# Replacements in a minibinder against a bacterial HIT domain-containing protein

The target is a bacterial HIT domain-containing protein: MSNTNRPLWAPWRIEYIRAEKENECFLCRMLEEDTDRDNLILFRSKTCAVVMNRFPYTSGHLMVCPQRHIADFSELTQEEDLEMCELTRRAIAALRNAMQPEGFNIGTNLGSAAGAGLKDHLHRHIVPRWVGDTNFMAVIGDRHVVPESLTTTYDILLEKF

Starting minibinder: GKKKADEKIDSLSEKEAKDLGKAVYHRLFTPRGLSKLSKKERKNKKKLNRFLNEESKDLPGDIDEEKRIKILKKILKKAAKLFPDFPEFKKFN

Backbone model:
Amino acid sequence: MSNTNRPLWAPWRIEYIRAEKENECFLCRMLEEDTDRDNLILFRSKTCAVVMNRFPYTSGHLMVCPQRHIADFSELTQEEDLEMCELTRRAIAALRNAMQPEGFNIGTNLGSAAGAGLKDHLHRHIVPRWVGDTNFMAVIGDRHVVPESLTTTYDILLEKF
Amino acid sequence: GKKKADEKIDSLSEKEAKDLGKAVYHRLFTPRGLSKLSKKERKNKKKLNRFLNEESKDLPGDIDEEKRIKILKKILKKAAKLFPDFPEFKKFN
Repeated sequence: MSNTNRPLWAPWRIEYIRAEKENECFLCRMLEEDTDRDNLILFRSKTCAVVMNRFPYTSGHLMVCPQRHIADFSELTQEEDLEMCELTRRAIAALRNAMQPEGFNIGTNLGSAAGAGLKDHLHRHIVPRWVGDTNFMAVIGDRHVVPESLTTTYDILLEKF
Repeated sequence: GKKKADEKIDSLSEKEAKDLGKAVYHRLFTPRGLSKLSKKERKNKKKLNRFLNEESKDLPGDIDEEKRIKILKKILKKAAKLFPDFPEFKKFN
């Protein structure tokens, strides 16, 4: 129970940290490029996108973000707000169809105090959960149990969008 | 059968138990593994989830390694009964 209540936060892996230190938004770069599979972009709406997290907390960890480079909820247009909600529903449906999670953590980390790894580009985390997943990782005692087969996960999820 | 499989899992080294645990995690908590589960195995995953929650609900952040491995082996024994067709478990049948 205690391990299942950890707050959701952005991955703080070295690759994300190095990208921020280079003063470059990796979401903007990925959205600008015409290489969605390589960038793990699962879906693009008119104003938003669904991206698979390269450094997942659990397999299937997704992010929903506006395509514009904005940092705060107050900067979202009404259209962006509505599309963020629609893409969240769509992402949840895709995860349910592909992986049958038992629950989700959905949230946004705002600011460094909340553990935001990319604080200048708003993104909503959608983390699928299975009862005991965090506890099983803790019982194994190795934090690197999630496999690095990101492209296999991407292909399975893409079919559900 | 059942008693012999439990004894084999209890005799695993720490490294062997962790390696088996990682294999079970990959079959049950990744899209690739989940896509291969039968309908019966999906039901049994729910049973394993409940067992895991019960066995780990009071884990302190600083649990010592010996106690962690004991809990891991309990979970692996339950998984072996619930997922006998996983290749990783066939040697324990």

All structures here are computed rather than measured, as is every judgment that a replacement strengthens, weakens or preserves binding.

## 1. Positions 31, 49 and 52

Binder P31 touches target S59, M99, T153 and I156; binder N49 touches target V131 and hydrogen-bonds to E102; binder L52 meets target G132 and F136. Is a variant with P to Q at position 31, N to I at 49 and L to Y at 52 an improvement over the starting design?

No, it is a predicted step backward, so the start remains the running best. Its placement on the target is uncertain, and no single replacement can be blamed.

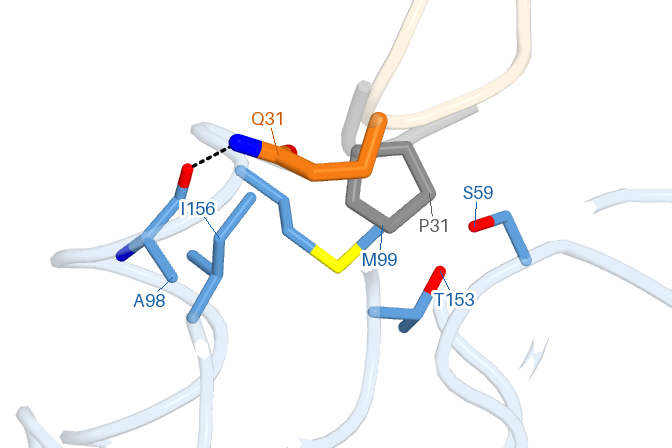
P to Q at position 31 near target S59, M99, T153 and I156, with the old side chain gray, the new one orange and target residues blue. Dashes in these pictures mark polar contacts in a single prediction; some don't hold up in repeat predictions, and the text doesn't count them.

## 2. Position 25

Binder Y25 lies against target F136, M137, V145 and V146. Is Y to K at position 25 worth pursuing?

No, it is predicted to bind worse. No reliable complex emerges, but a charged lysine probably suits this nonpolar patch less than an aromatic ring does.

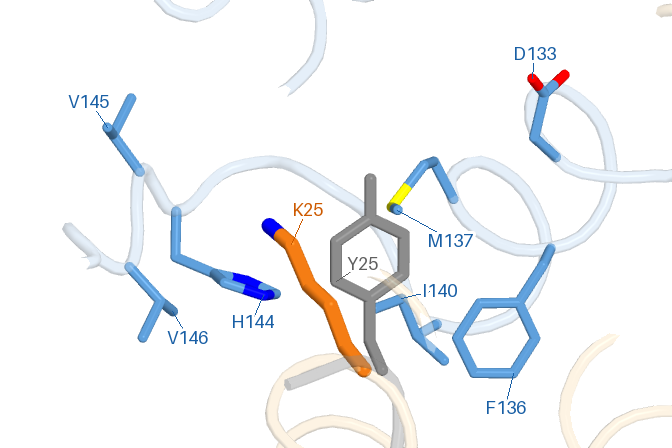
Y to K at position 25, with target F136, M137, V145 and V146.

## 3. Positions 37, 42 and 71

In the binder, L37 has no consistent target contact, R42 grazes target Q100, and I71 touches target V139. What's the verdict on L to Y at position 37, R to K at 42 and I to V at 71?

Neutral: predicted binding is about unchanged, and the running best stays. Binder V71 still meets target V139, while the other new residues find no steady partner. Contacts gained and lost elsewhere may offset each other.

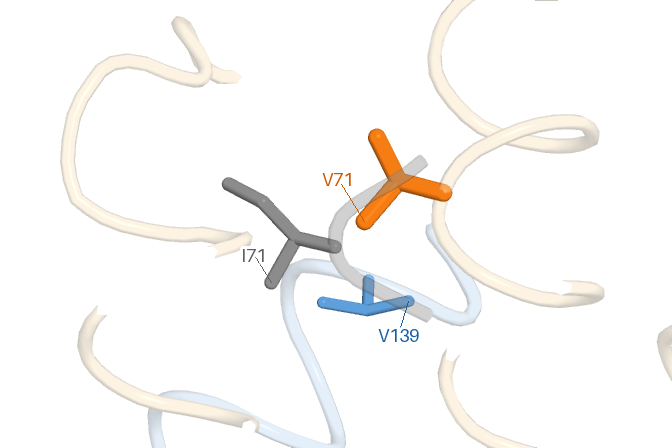
I to V at position 71, with target V139.

## 4. Position 68

Binder R68 hydrogen-bonds to the backbone of target A138 and rests against V139 and G141. Is the variant with R to F at position 68 worse at binding than the running best?

Yes, far worse by prediction, and it cannot be placed reliably. Phenylalanine's side chain cannot supply that hydrogen bond, which may explain the drop.

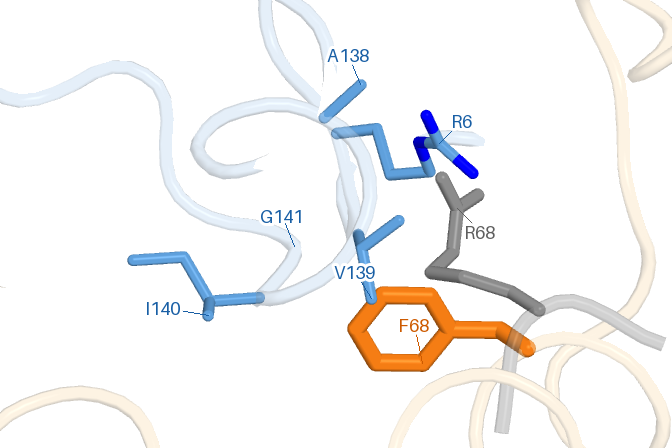
R to F at position 68, with target A138, V139 and G141.

## 5. Position 48

Binder L48, in helix 4, makes no lasting contact with the target. Is L to F at position 48 likely to make the binder stickier?

Yes, much stickier by prediction, and this variant becomes the running best. Binder F48 reaches target F136. The larger ring probably buries more of that aromatic side chain, outweighing the loss of binder N49's hydrogen bond to target E102.

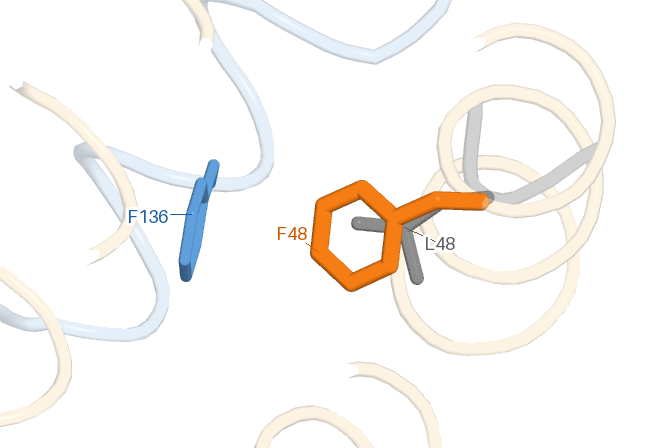
L to F at position 48, with target F136.

## 6. Positions 18, 32 and 45

Binder K18 and K45 brush target I140 and W130 respectively, and binder R32 rests on target T152. Is a variant with K to W at position 18, R to T at 32 and K to L at 45 an improvement over the running best?

No, it is a large predicted step backward. All three replacements remove positive charge, but without a dependable bound structure the cause stays open.

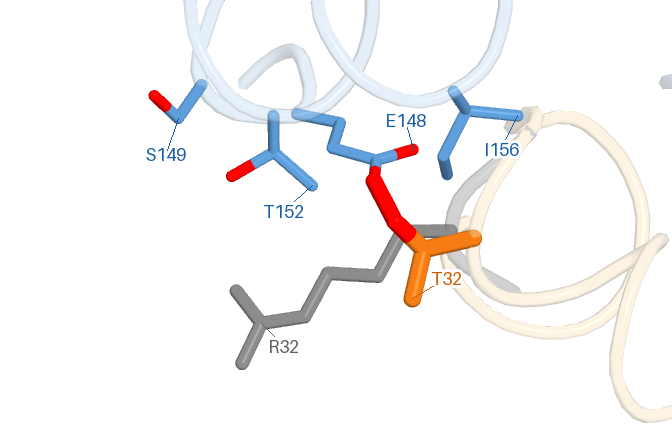
R to T at position 32, with target E148, S149, T152 and I156.

## 7. Position 71

Binder I71, in helix 5, touches target V139. Is I to V at position 71 worth pursuing alone?

Not for binding, which is predicted to be about unchanged, so the running best keeps isoleucine. Valine holds the same contact, suggesting that the extra carbon contributes little.

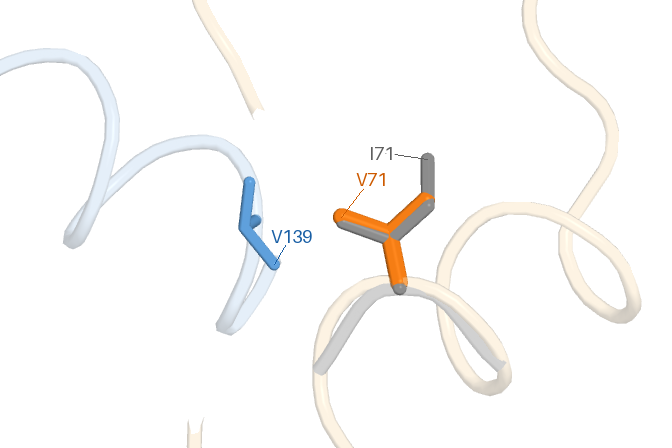
I to V at position 71, beside target V139.

## 8. Positions 32, 34 and 48

Binder R32, L34 and F48 touch target T152, M99 and F136 respectively. What's the verdict on R to Q at position 32, L to P at 34 and F to Y at 48?

Unfavorable, with much weaker predicted binding. Binder Y48 still meets target F136, but binder Q32 and P34 only skim the surface, and binder P31 loses target T153 and I156. A new salt bridge joins binder K45 to target E102. Proline may distort helix 3, although its effect is not isolated.

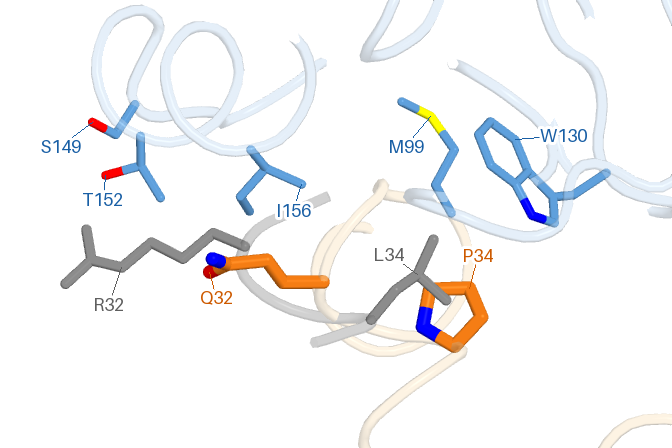
R to Q at position 32 and L to P at 34, with target M99, W130, T152 and I156.

## 9. Position 72

Binder L72, in helix 5, sits against target V139 and I140. Is the variant with L to S at position 72 worse at binding than the running best?

Yes, it is computed to be worse. Serine keeps target V139 but loses I140, probably being too short and polar to cover both hydrophobic side chains.

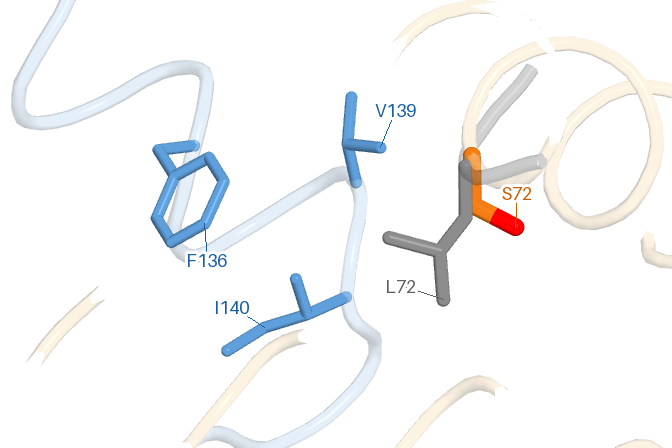
L to S at position 72, with target F136, V139 and I140.

## 10. Position 49

In the running best, binder N49 touches target V131. Is N to S at position 49 likely to make the binder stickier?

No, it is expected to be far less sticky. Serine keeps the contact and even adds a hydrogen bond to the backbone of target V131, so the contacts do not explain the loss.

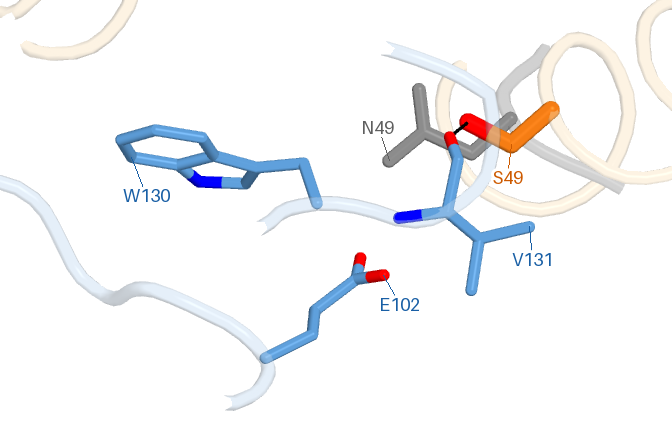
N to S at position 49, with target E102, W130 and V131.

## 11. Position 29

Binder F29, in helix 2, lies against target W130, D133 and F136. Is the variant with F to Y at position 29 an improvement over the running best?

Yes, a predicted improvement, and it is carried forward. Tyrosine touches the same residues. Its hydroxyl may suit the polar surroundings of target D133, though no new hydrogen bond appears to support that idea.

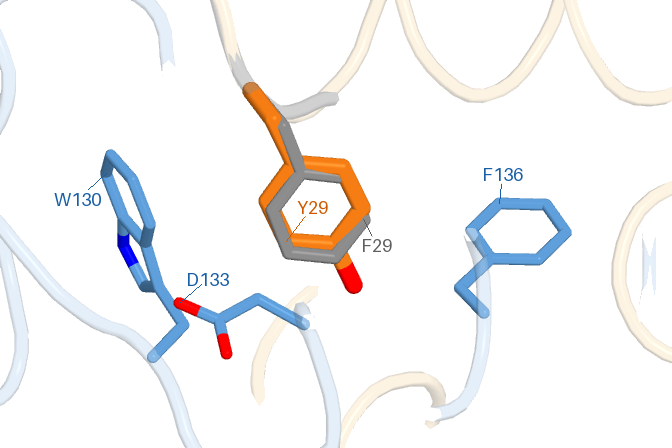
F to Y at position 29, with target W130, D133 and F136.

## 12. Position 63

Binder I63 occupies a loop with no regular target contact. Is I to V at position 63 worth pursuing?

Not for binding, which is modelled as about the same, so the running best stands. Valine also stays off the target, which probably explains the indifference.

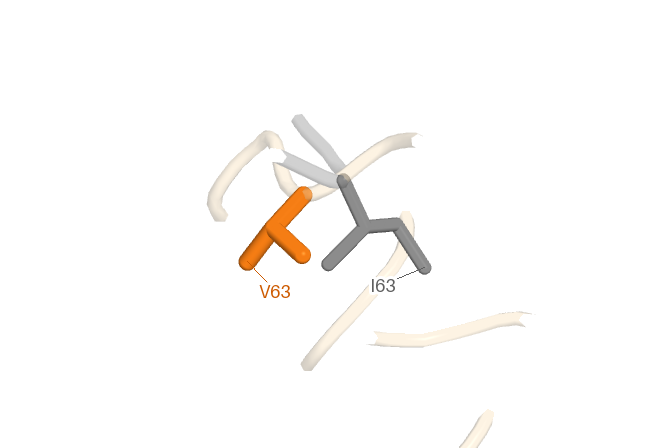
I to V at position 63, with no target residue near enough to draw.

## 13. Positions 22, 30 and 71

Binder K22 forms a salt bridge with target D142 and touches I140 and V145. Binder T30 meets target S59 and P147, and binder I71 meets target V139. What's the verdict on K to W at position 22, T to H at 30 and I to F at 71?

Unfavorable, with far weaker predicted binding and no trustworthy bound arrangement. Losing the salt bridge or crowding the interface with three rings could be responsible.

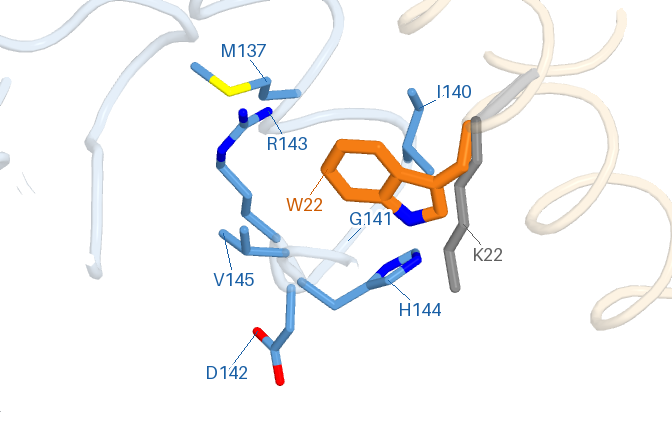
K to W at position 22, with target I140, D142 and V145.

## 14. Position 72

Binder L72 still touches target V139 and I140. Is the variant with L to M at position 72 worse at binding than the running best?

Yes, predicted binding is worse, despite a new hydrogen bond from binder R32 to target T152. Like serine, methionine loses target I140, suggesting that leucine's branched shape matters as well as its hydrophobicity.

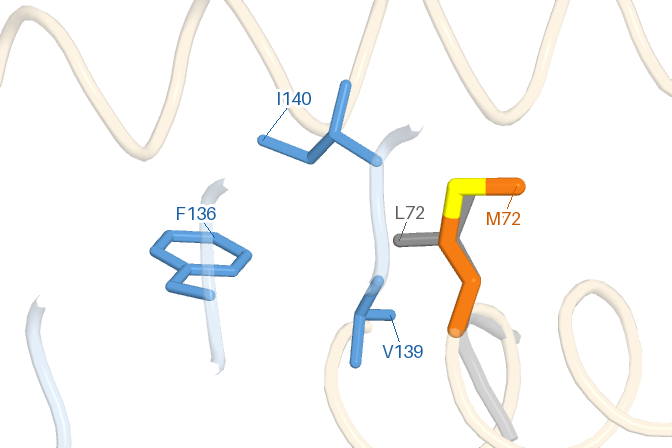
L to M at position 72, with target F136, V139 and I140.

## 15. Position 34

Binder L34, in helix 3, contacts target M99 and W130. Is L to V at position 34 likely to make the binder stickier?

No, it is predicted to be less sticky. Valine retains target M99 but loses W130, probably for lack of reach. Binder Y29 also loses touch with target D133.

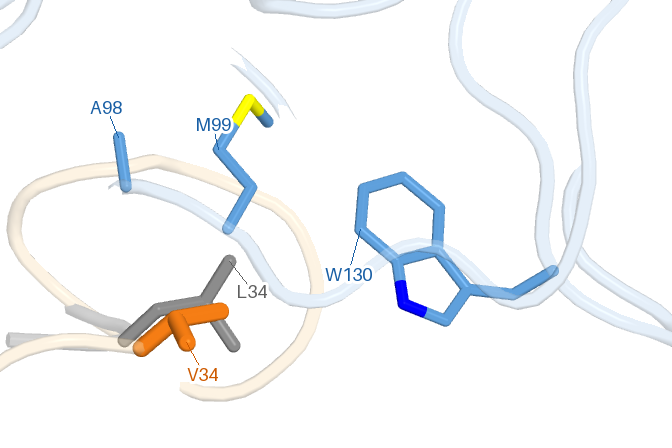
L to V at position 34, with target A98, M99 and W130.

## 16. Positions 52, 68 and 72

Binder L52 touches target G132 and F136. Binder R68 now hydrogen-bonds to the backbone of target V139 and I140, both of which binder L72 touches. Is a variant with L to A at position 52, R to N at 68 and L to F at 72 an improvement?

No, it is a large computed step backward, with no reliable placement. Shortening two interface side chains while enlarging another plausibly spoils the fit, but their effects cannot be separated.

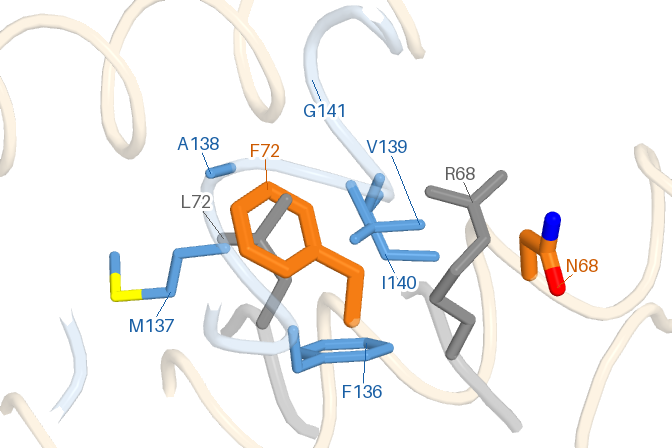
L to F at position 72 and R to N at 68, with target A138, V139 and I140.

## 17. Positions 26, 31 and 46

Binder H26 touches target P147; binder P31 meets target M99, T153, I156 and L157; binder K46 grazes target E102. Is a variant with H to E at position 26, P to A at 31 and K to R at 46 worth pursuing?

Yes, it is predicted to bind better and becomes the running best. Binder A31 keeps target M99, T153 and I156, and its backbone hydrogen-bonds to target S59 and E148. Binder E26 and R46 make only glancing contacts. Alanine has a backbone NH that proline lacks, which may help, but no variant isolates this replacement.

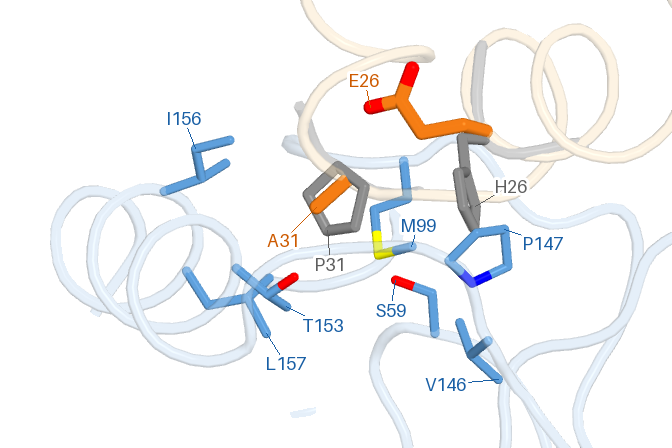
P to A at position 31 and H to E at 26, with target S59, M99, P147, T153 and I156.

## 18. Positions 32, 42 and 52

Binder R32 touches target T152, binder R42 brushes target Q100, and binder L52 covers target G132 and F136. What's the verdict on R to M at position 32, R to A at 42 and L to E at 52?

Unfavorable, with weaker predicted binding. Binder M32 and E52 add hydrogen bonds to target E148 and F136 respectively, but binder S56 loses its bond to target N135. Burying a charge beside target F136 may be costly, though the other replacements could contribute.

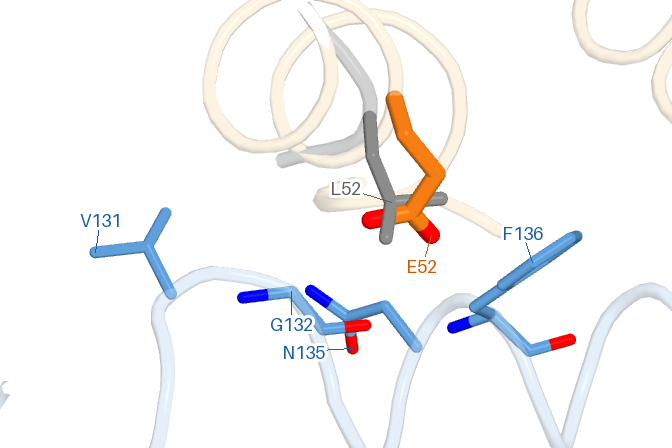
L to E at position 52, with target G132, N135 and F136.

## What this target wants from a binder

The overall best is variant 17, predicted to bind far better than the start. It carries H to E at position 26, F to Y at 29, P to A at 31, K to R at 46 and L to F at 48.

Final sequence: GKKKADEKIDSLSEKEAKDLGKAVYERLYTARGLSKLSKKERKNKRKFNRFLNEESKDLPGDIDEEKRIKILKKILKKAAKLFPDFPEFKKFN

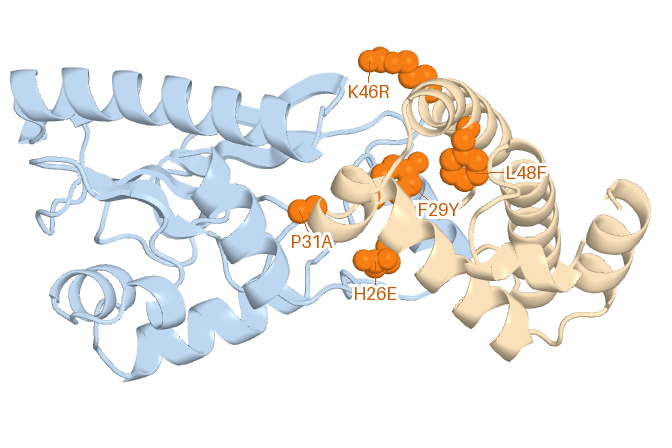
The final complex, with the target pale blue, the binder pale orange and side chains that differ from the start as orange spheres.

The predictions favor aromatic and hydrophobic cover for target F136, supplied by binder V24, Y25, Y29, F48, L52 and I75. Phenylalanine at 48 and tyrosine at 29 each help on their own. Leucine is preferred at binder position 34, spanning target M99 and W130, and at binder position 72, spanning target V139 and I140. Position 71 accepts isoleucine or valine.

Around this core, the predictions favor binder R68, which hydrogen-bonds to the target backbone, and binder N49. Binder K22's salt bridge and A31's backbone hydrogen bonds also look useful, though that evidence comes only from combined replacements.

The predictions argue against lysine at binder position 25, phenylalanine at 68, shorter side chains at 34, 49 or 72 and, less certainly, proline at 34 or a charge at 52. An added hydrogen bond is not enough to recommend a replacement, since several variants gain one and still lose predicted affinity.